Q: The target is a DUF3515 family protein from Micrococcales: MSLAACGGSPSRVKVTTAKYAGLPACARAAAHWPSTVSNQTSRKTSVKSPTVKAWGDPPIIARCGVTAPGPNPNCITVNGVDWVVNPLSDGNEMVTFGRSPAIEVLAPKKYSAELLPAFTAAAKAIPQGPHHCT

The starting antibody Fv is: VH: QVQLQQSGAELSKPGASVKMSCKASGYSSIGNQIHWIKQRPGQGLEWIGYIFPLLGYTEYNQNFKDKATLTADKSSSTAYMELSSLTSEDSAVYYCARKYKGVFYWGQGTTLTVSS VL: DIQLTQSPSSLAVSAGDNVTMSCKSSQSLLYESENRNVLAWYQQKPGQSPKLLIYWGSNRHSGVPDRFTGSGSGTDFTLTISRVQVEDLAIYYCHQAKGRATFGGGTKLEIK

Predicted complex (target, then binder):
Amino acid sequence: MSLAACGGSPSRVKVTTAKYAGLPACARAAAHWPSTVSNQTSRKTSVKSPTVKAWGDPPIIARCGVTAPGPNPNCITVNGVDWVVNPLSDGNEMVTFGRSPAIEVLAPKKYSAELLPAFTAAAKAIPQGPHHCT
Amino acid sequence: QVQLQQSGAELSKPGASVKMSCKASGYSSIGNQIHWIKQRPGQGLEWIGYIFPLLGYTEYNQNFKDKATLTADKSSSTAYMELSSLTSEDSAVYYCARKYKGVFYWGQGTTLTVSS
Amino acid sequence: DIQLTQSPSSLAVSAGDNVTMSCKSSQSLLYESENRNVLAWYQQKPGQSPKLLIYWGSNRHSGVPDRFTGSGSGTDFTLTISRVQVEDLAIYYCHQAKGRATFGGGTKLEIK
Repeated sequence: MSLAACGGSPSRVKVTTAKYAGLPACARAAAHWPSTVSNQTSRKTSVKSPTVKAWGDPPIIARCGVTAPGPNPNCITVNGVDWVVNPLSDGNEMVTFGRSPAIEVLAPKKYSAELLPAFTAAAKAIPQGPHHCT
Repeated sequence: QVQLQQSGAELSKPGASVKMSCKASGYSSIGNQIHWIKQRPGQGLEWIGYIFPLLGYTEYNQNFKDKATLTADKSSSTAYMELSSLTSEDSAVYYCARKYKGVFYWGQGTTLTVSS
Repeated sequence: DIQLTQSPSSLAVSAGDNVTMSCKSSQSLLYESENRNVLAWYQQKPGQSPKLLIYWGSNRHSGVPDRFTGSGSGTDFTLTISRVQVEDLAIYYCHQAKGRATFGGGTKLEIK
């Protein structure tokens, strides 16, 4: 999925649900999706699942139910939640670490790092396992 | 292996501000956490904070949150620390360090002297 | 925050002696699932930046002589230097990165 979606924003963000979106942990996480992210309001997506949410244009996209990442040196802790960060050509992929299933956040480069605190409540709805950023 | 090159010694007056740099080489523009540490003459090591340059995310020791501002420029692989409202207590060597697998790899340090 | 307490604050020994210094943590530094203590030892010689000696409590960094030994787990850690040499004159710091980074107060080693 490309973060460089068309600049003439369609009414719906094109996304798919994640592999493990059906797990009860994702229903709990989705109940805590923020109403706004980086001062951007939510927008409609191409799927009806509550486990996917999008904000702004170009969109910030969150999905619950991805496979937890392996260890990675680009790992940070924000408000007690660990994230692995992978750069993309037009943004960043941020995936919770040490919690299963994981939450994935895709964000265009224009948005600042302060978007991650908005996902703390959603991420904490999924229990911390034994592995941490080091 | 990443090498950190810090900017040269600084001589400043009380009340001024200073901005020092920490440039990473031998590594891609994707940066690890860059930590900053203060050491006064004959004293121990005091953690200031870190920046995660990929996201611009910062964390600060509470004692430094009104003293230090951490920034980064990913295109030049350079992290910066600005110290404001300088006093003689700010005279120290300041280190940057990258964190990798729970340990620090240190730059050579920048000496700041604040004289009245 | 996790506090690290080093002892002694200083010691003076003759070349060839063995020395032991302690670092005690206010909280366990062990990640049990990985059996990894997130504790490092650094050597700082006069006028130099700190250099990594020991990582994860007991692992020697590349190029560090085997007379430097890290041991301990959880809250109690020890650095031992066997057959101390003149070039070992330094301040030794422990450091933890399980939480926000903190350092011990240092142990100054002098050679008589």

How does it sit?

A: Every structure and binding effect here is computed, not measured. H: and L: mark the antibody's heavy and light chains, each numbered sequentially; target residues have no prefix.

In CDR-H2, H:F52, H:L54, H:L55 and H:Y57 cover a largely hydrophobic patch including I76, V78, V85, P87 and M94 on the target's strands. H:Q33 hydrogen-bonds to the C75 backbone, H:Y100 rests on P73, and CDR-L1 meets the P130–T134 loop.

Q: H:Y27, in CDR-H1, has no steady target contact. Characterise the binding outcome of H:Y27I.

A: Predicted binding improves, making this the baseline. Isoleucine makes no lasting contact either, and H:L55 loses A113, so the contacts don't explain the gain.

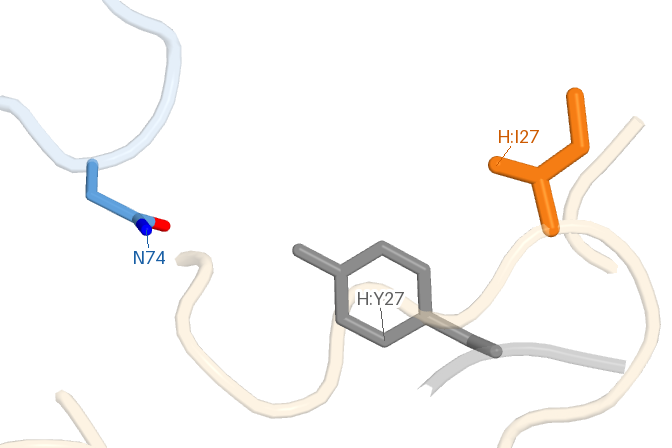
H:Y27I near N74, with the old side chain gray, the new one orange and target residues blue. In every panel, a dashed line is a polar contact in that particular model; the discussion ignores those that don't recur across predictions.

Q: H:K101 in CDR-H3 grazes T134. In CDR-L1, L:S33 hydrogen-bonds to the P130 backbone and L:V38 has no stable contact. Would H:K101N/L:S33G/L:V38I be a stronger or weaker candidate?

A: Stronger, by prediction, and it becomes the baseline. Asparagine and isoleucine brush T134, while glycine only grazes P130. That hydrogen bond seems dispensable, but no single swap can take the credit.

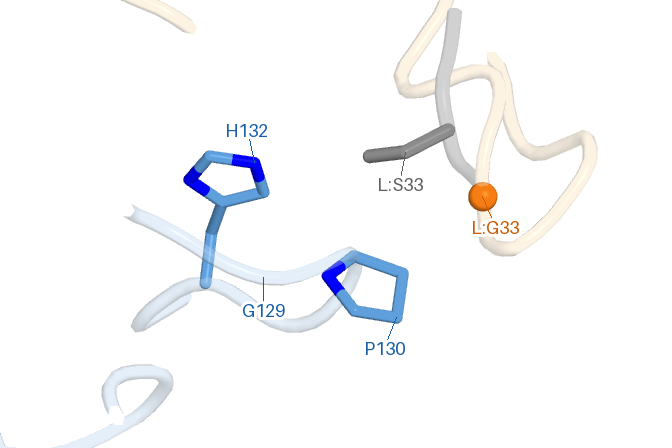
L:S33G beside G129, P130 and H132.

Q: H:L54 touches N74, V85 and P87; H:Y57 touches I76, V78 and A113; H:G102 shares a backbone hydrogen bond with T134. Does H:L54V/H:Y57F/H:G102Q strengthen binding?

A: No, predicted binding weakens sharply. No reliable pose emerges, leaving the cause unclear.

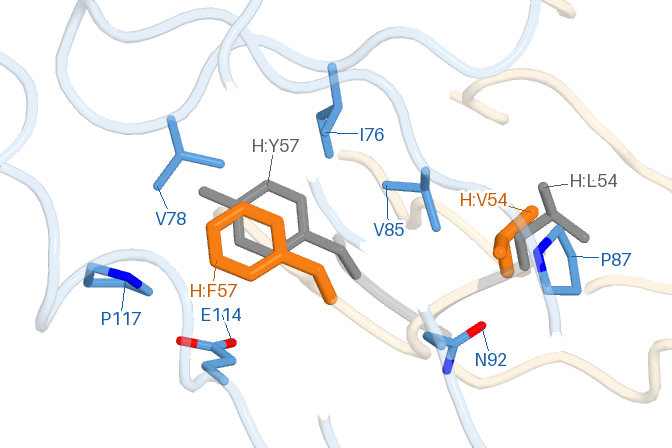
H:L54V/H:Y57F with I76, V78, V85 and P87.

Q: L:Y31 lies against H132 and T134, L:I38 brushes T134, and H:G102 bonds to its backbone. How does H:G102S/L:Y31P/L:I38M compare with the baseline?

A: Its predicted affinity falls short. Serine keeps the bond, and both it and methionine pack against T134. Proline retains only H132, and L:E34 loses a hydrogen bond to H131, perhaps because proline reshapes CDR-L1.

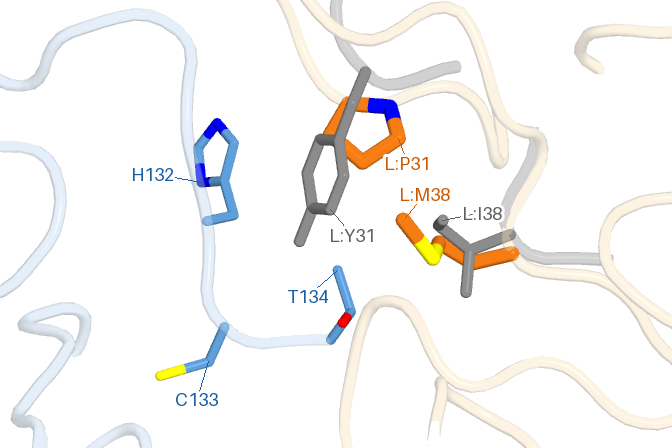
L:Y31P/L:I38M beside H132, C133 and T134.

Q: H:N32 skims P73 and N74, H:Y57 covers I76, V78 and A113, and L:G33 grazes P130. Characterise the outcome of H:N32E/H:Y57G/L:G33H.

A: Modelled binding is greatly impaired, with no dependable pose. Stripping an aromatic ring from the hydrophobic patch may contribute.

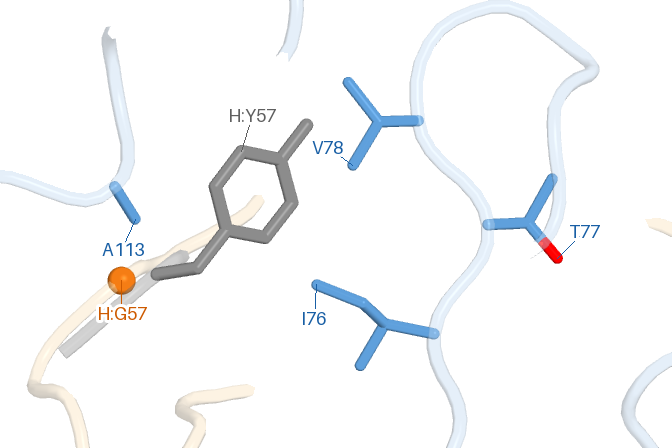
H:Y57G laid onto the earlier design's pose, with I76, V78 and A113.

Q: L:E34 contacts H131 and hydrogen-bonds to it. Would the L:E34A mutant be stronger or weaker?

A: Much weaker, the prediction suggests, and it cannot be placed with confidence. Alanine has no carboxylate to accept a hydrogen bond, so this polar link probably anchors the light chain.

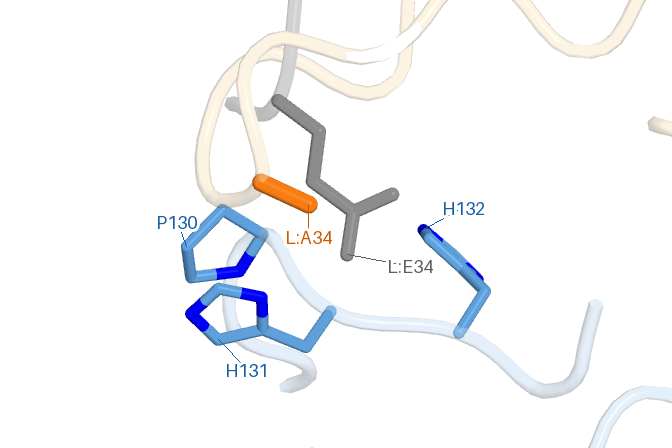
L:E34A beside P130, H131 and H132.

Q: H:L55 nestles among V85, N92, M94 and A113, H:Y100 rests on P73, and H:N101 brushes T134. Does H:L55F/H:Y100H/H:N101R bring stronger binding?

A: No, binding is expected to be far weaker, and the pose is uncertain. Phenylalanine may crowd leucine's niche, though either CDR-H3 swap could be responsible.

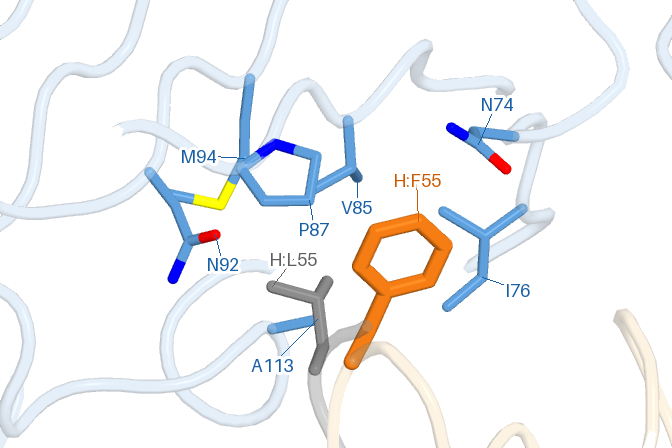
H:L55F among V85, N92, M94 and A113.

Q: H:K99, in CDR-H3, only just reaches T134. How does H:K99T compare in affinity?

A: It is predicted to fall far short, with no trustworthy pose. So faint a contact doesn't explain that; lysine's length or charge may support the loop's shape.

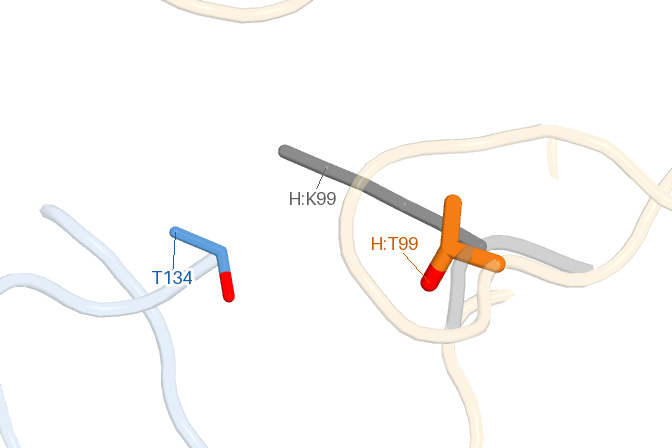
H:K99T laid onto the earlier design's pose, with T134.

Q: H:Y100 meets P73, while H:N101 and L:G33 skim T134 and P130 respectively. Characterise the outcome of H:Y100I/H:N101M/L:G33S.

A: Computed binding is severely impaired. Isoleucine loses P73, methionine barely reaches T134, and serine regains its bond to P130. Losing the ring against proline is a plausible cost, though it isn't isolated here.

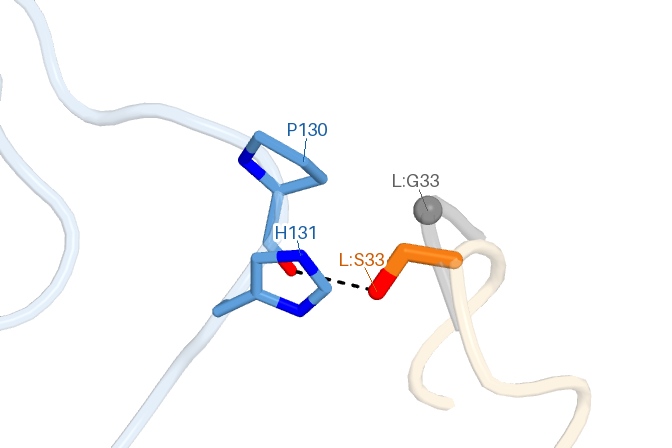
L:G33S beside P130 and H131.

Q: H:G31 in CDR-H1 grazes N74, and L:R36 in CDR-L1 has no steady contact. Would H:G31L/L:R36K be stronger or weaker?

A: Stronger, as modelled, and this mutant becomes the baseline. Neither new side chain adds a contact, but neighbouring H:N32 now packs against P73 and hydrogen-bonds to its backbone, while H:Y57 loses A113. Replacing flexible glycine may settle CDR-H1, although the two swaps can't be separated.

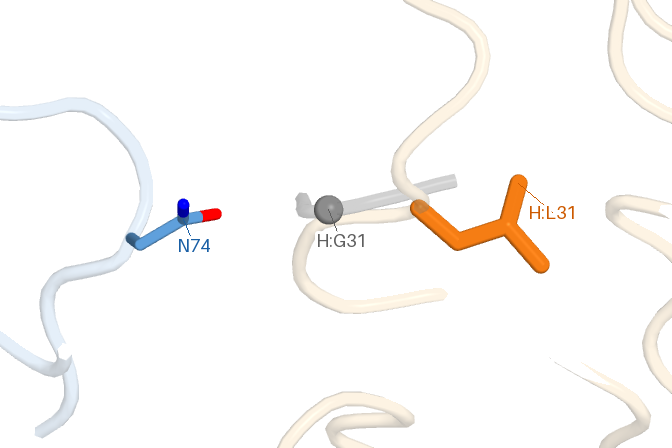
H:G31L beside N74.

Q: L:Y31 still lies against H132 and T134. Does L:Y31A strengthen binding?

A: No; predicted binding roughly matches the baseline, which keeps tyrosine. Alanine merely brushes T134, H:N32 loses P73 and H:L54 loses N74. Possibly in compensation, H:Y57 gains I76 and L:G33 forms a backbone hydrogen bond with P130.

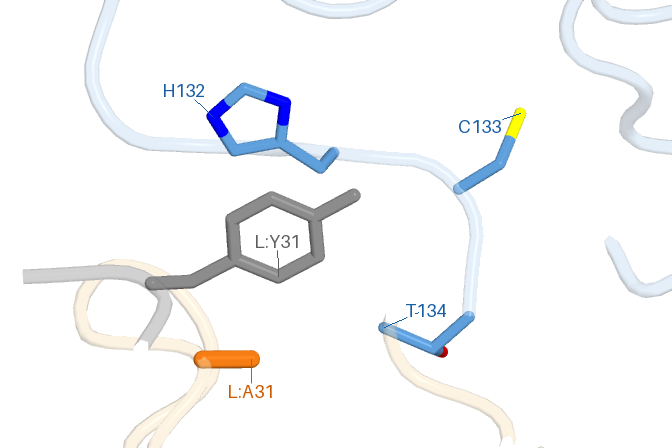
L:Y31A beside H132, C133 and T134.

Q: H:F52 covers N74, I76 and V85, and H:L54 covers N74, V85 and P87. How does H:F52Y/H:L54F compare with the baseline?

A: Its modelled affinity is far lower. Tyrosine keeps only I76, and phenylalanine trades N74 for N92. H:L55 loses N92 and H:N32 loses P73, although H:L31 packs against N74 and H:Y50 bonds to the T77 backbone. The extra bulk probably disturbs a close fit.

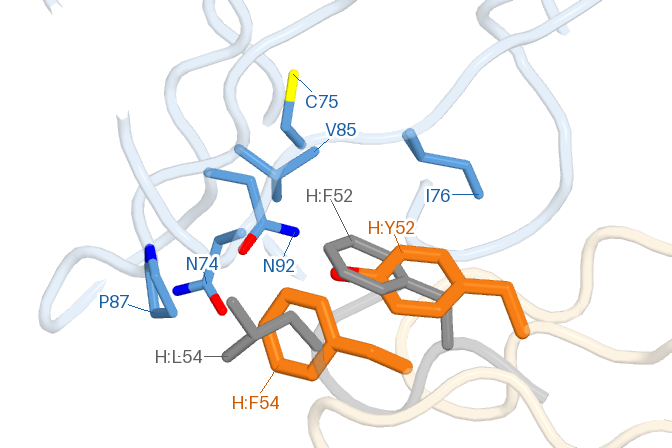
H:F52Y/H:L54F with N74, I76, V85, P87 and N92.

Q: H:L55 touches V85, N92 and M94, and L:E34 bonds to H131. Characterise the outcome of H:L55I/L:E34H.

A: Predicted binding is greatly impaired. Isoleucine loses M94. Histidine touches H131 and T134 but hydrogen-bonds to the H132 backbone instead. H:Q33 also loses its bond to C75, and H:N32 its packing on P73. Either altered branching or the missing carboxylate could be shifting the interface.

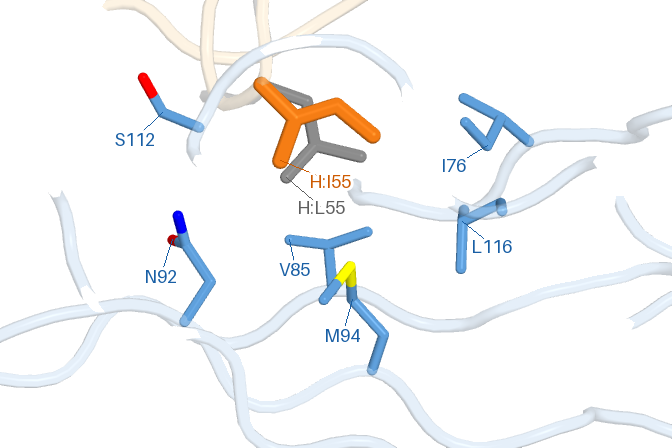
H:L55I among I76, V85, N92 and M94.

Q: H:G102 bonds backbone to backbone with T134. Would H:G102T be stronger or weaker?

A: Weaker, by prediction. Threonine presses against T134 but loses the hydrogen bond, perhaps because its branched side chain hinders the backbone's approach.

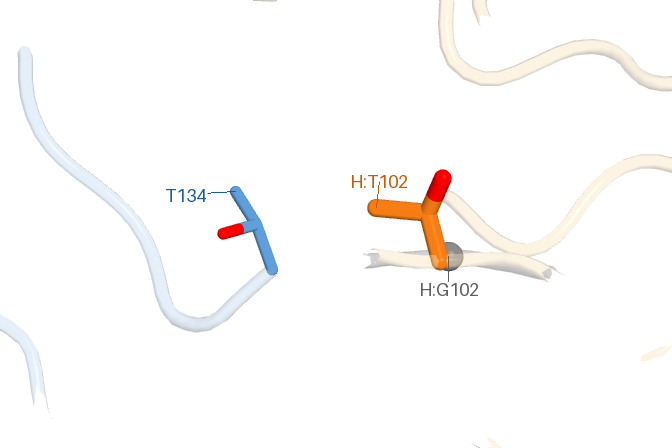
H:G102T beside T134.

Q: Which design comes out best?

A: The one carrying H:Y27I/H:G31L/H:K101N/L:S33G/L:R36K/L:V38I. Its interface is confidently modelled, and it is predicted to bind far better than the start: VH: QVQLQQSGAELSKPGASVKMSCKASGISSILNQIHWIKQRPGQGLEWIGYIFPLLGYTEYNQNFKDKATLTADKSSSTAYMELSSLTSEDSAVYYCARKYNGVFYWGQGTTLTVSS VL: DIQLTQSPSSLAVSAGDNVTMSCKSSQSLLYEGENKNILAWYQQKPGQSPKLLIYWGSNRHSGVPDRFTGSGSGTDFTLTISRVQVEDLAIYYCHQAKGRATFGGGTKLEIK

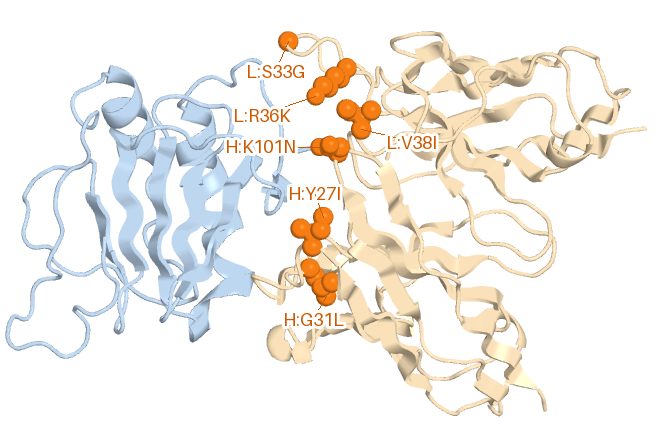
The final complex, with the target pale blue, the binder pale orange and side chains that differ from the start as orange spheres.

Q: What does this target want from a binder?

A: On the strands, the predictions favor a close hydrophobic fit: aromatic H:F52 and H:Y57, with leucines H:L54 and H:L55. Beside them, the amides H:N32 and H:Q33 bond to target backbone, and H:Y100 covers P73. Support for these comes from contacts and combined swaps.

At the terminal loop, single swaps favor acidic L:E34 facing H131, tiny H:G102 against T134, and keeping H:K99, while the ring of L:Y31 appears optional. The predictions discourage resizing the CDR-H2 side chains or trading the H131 and T134 hydrogen bonds for packing. Their gains come from swaps at the edges of the interface that leave its core residues in place.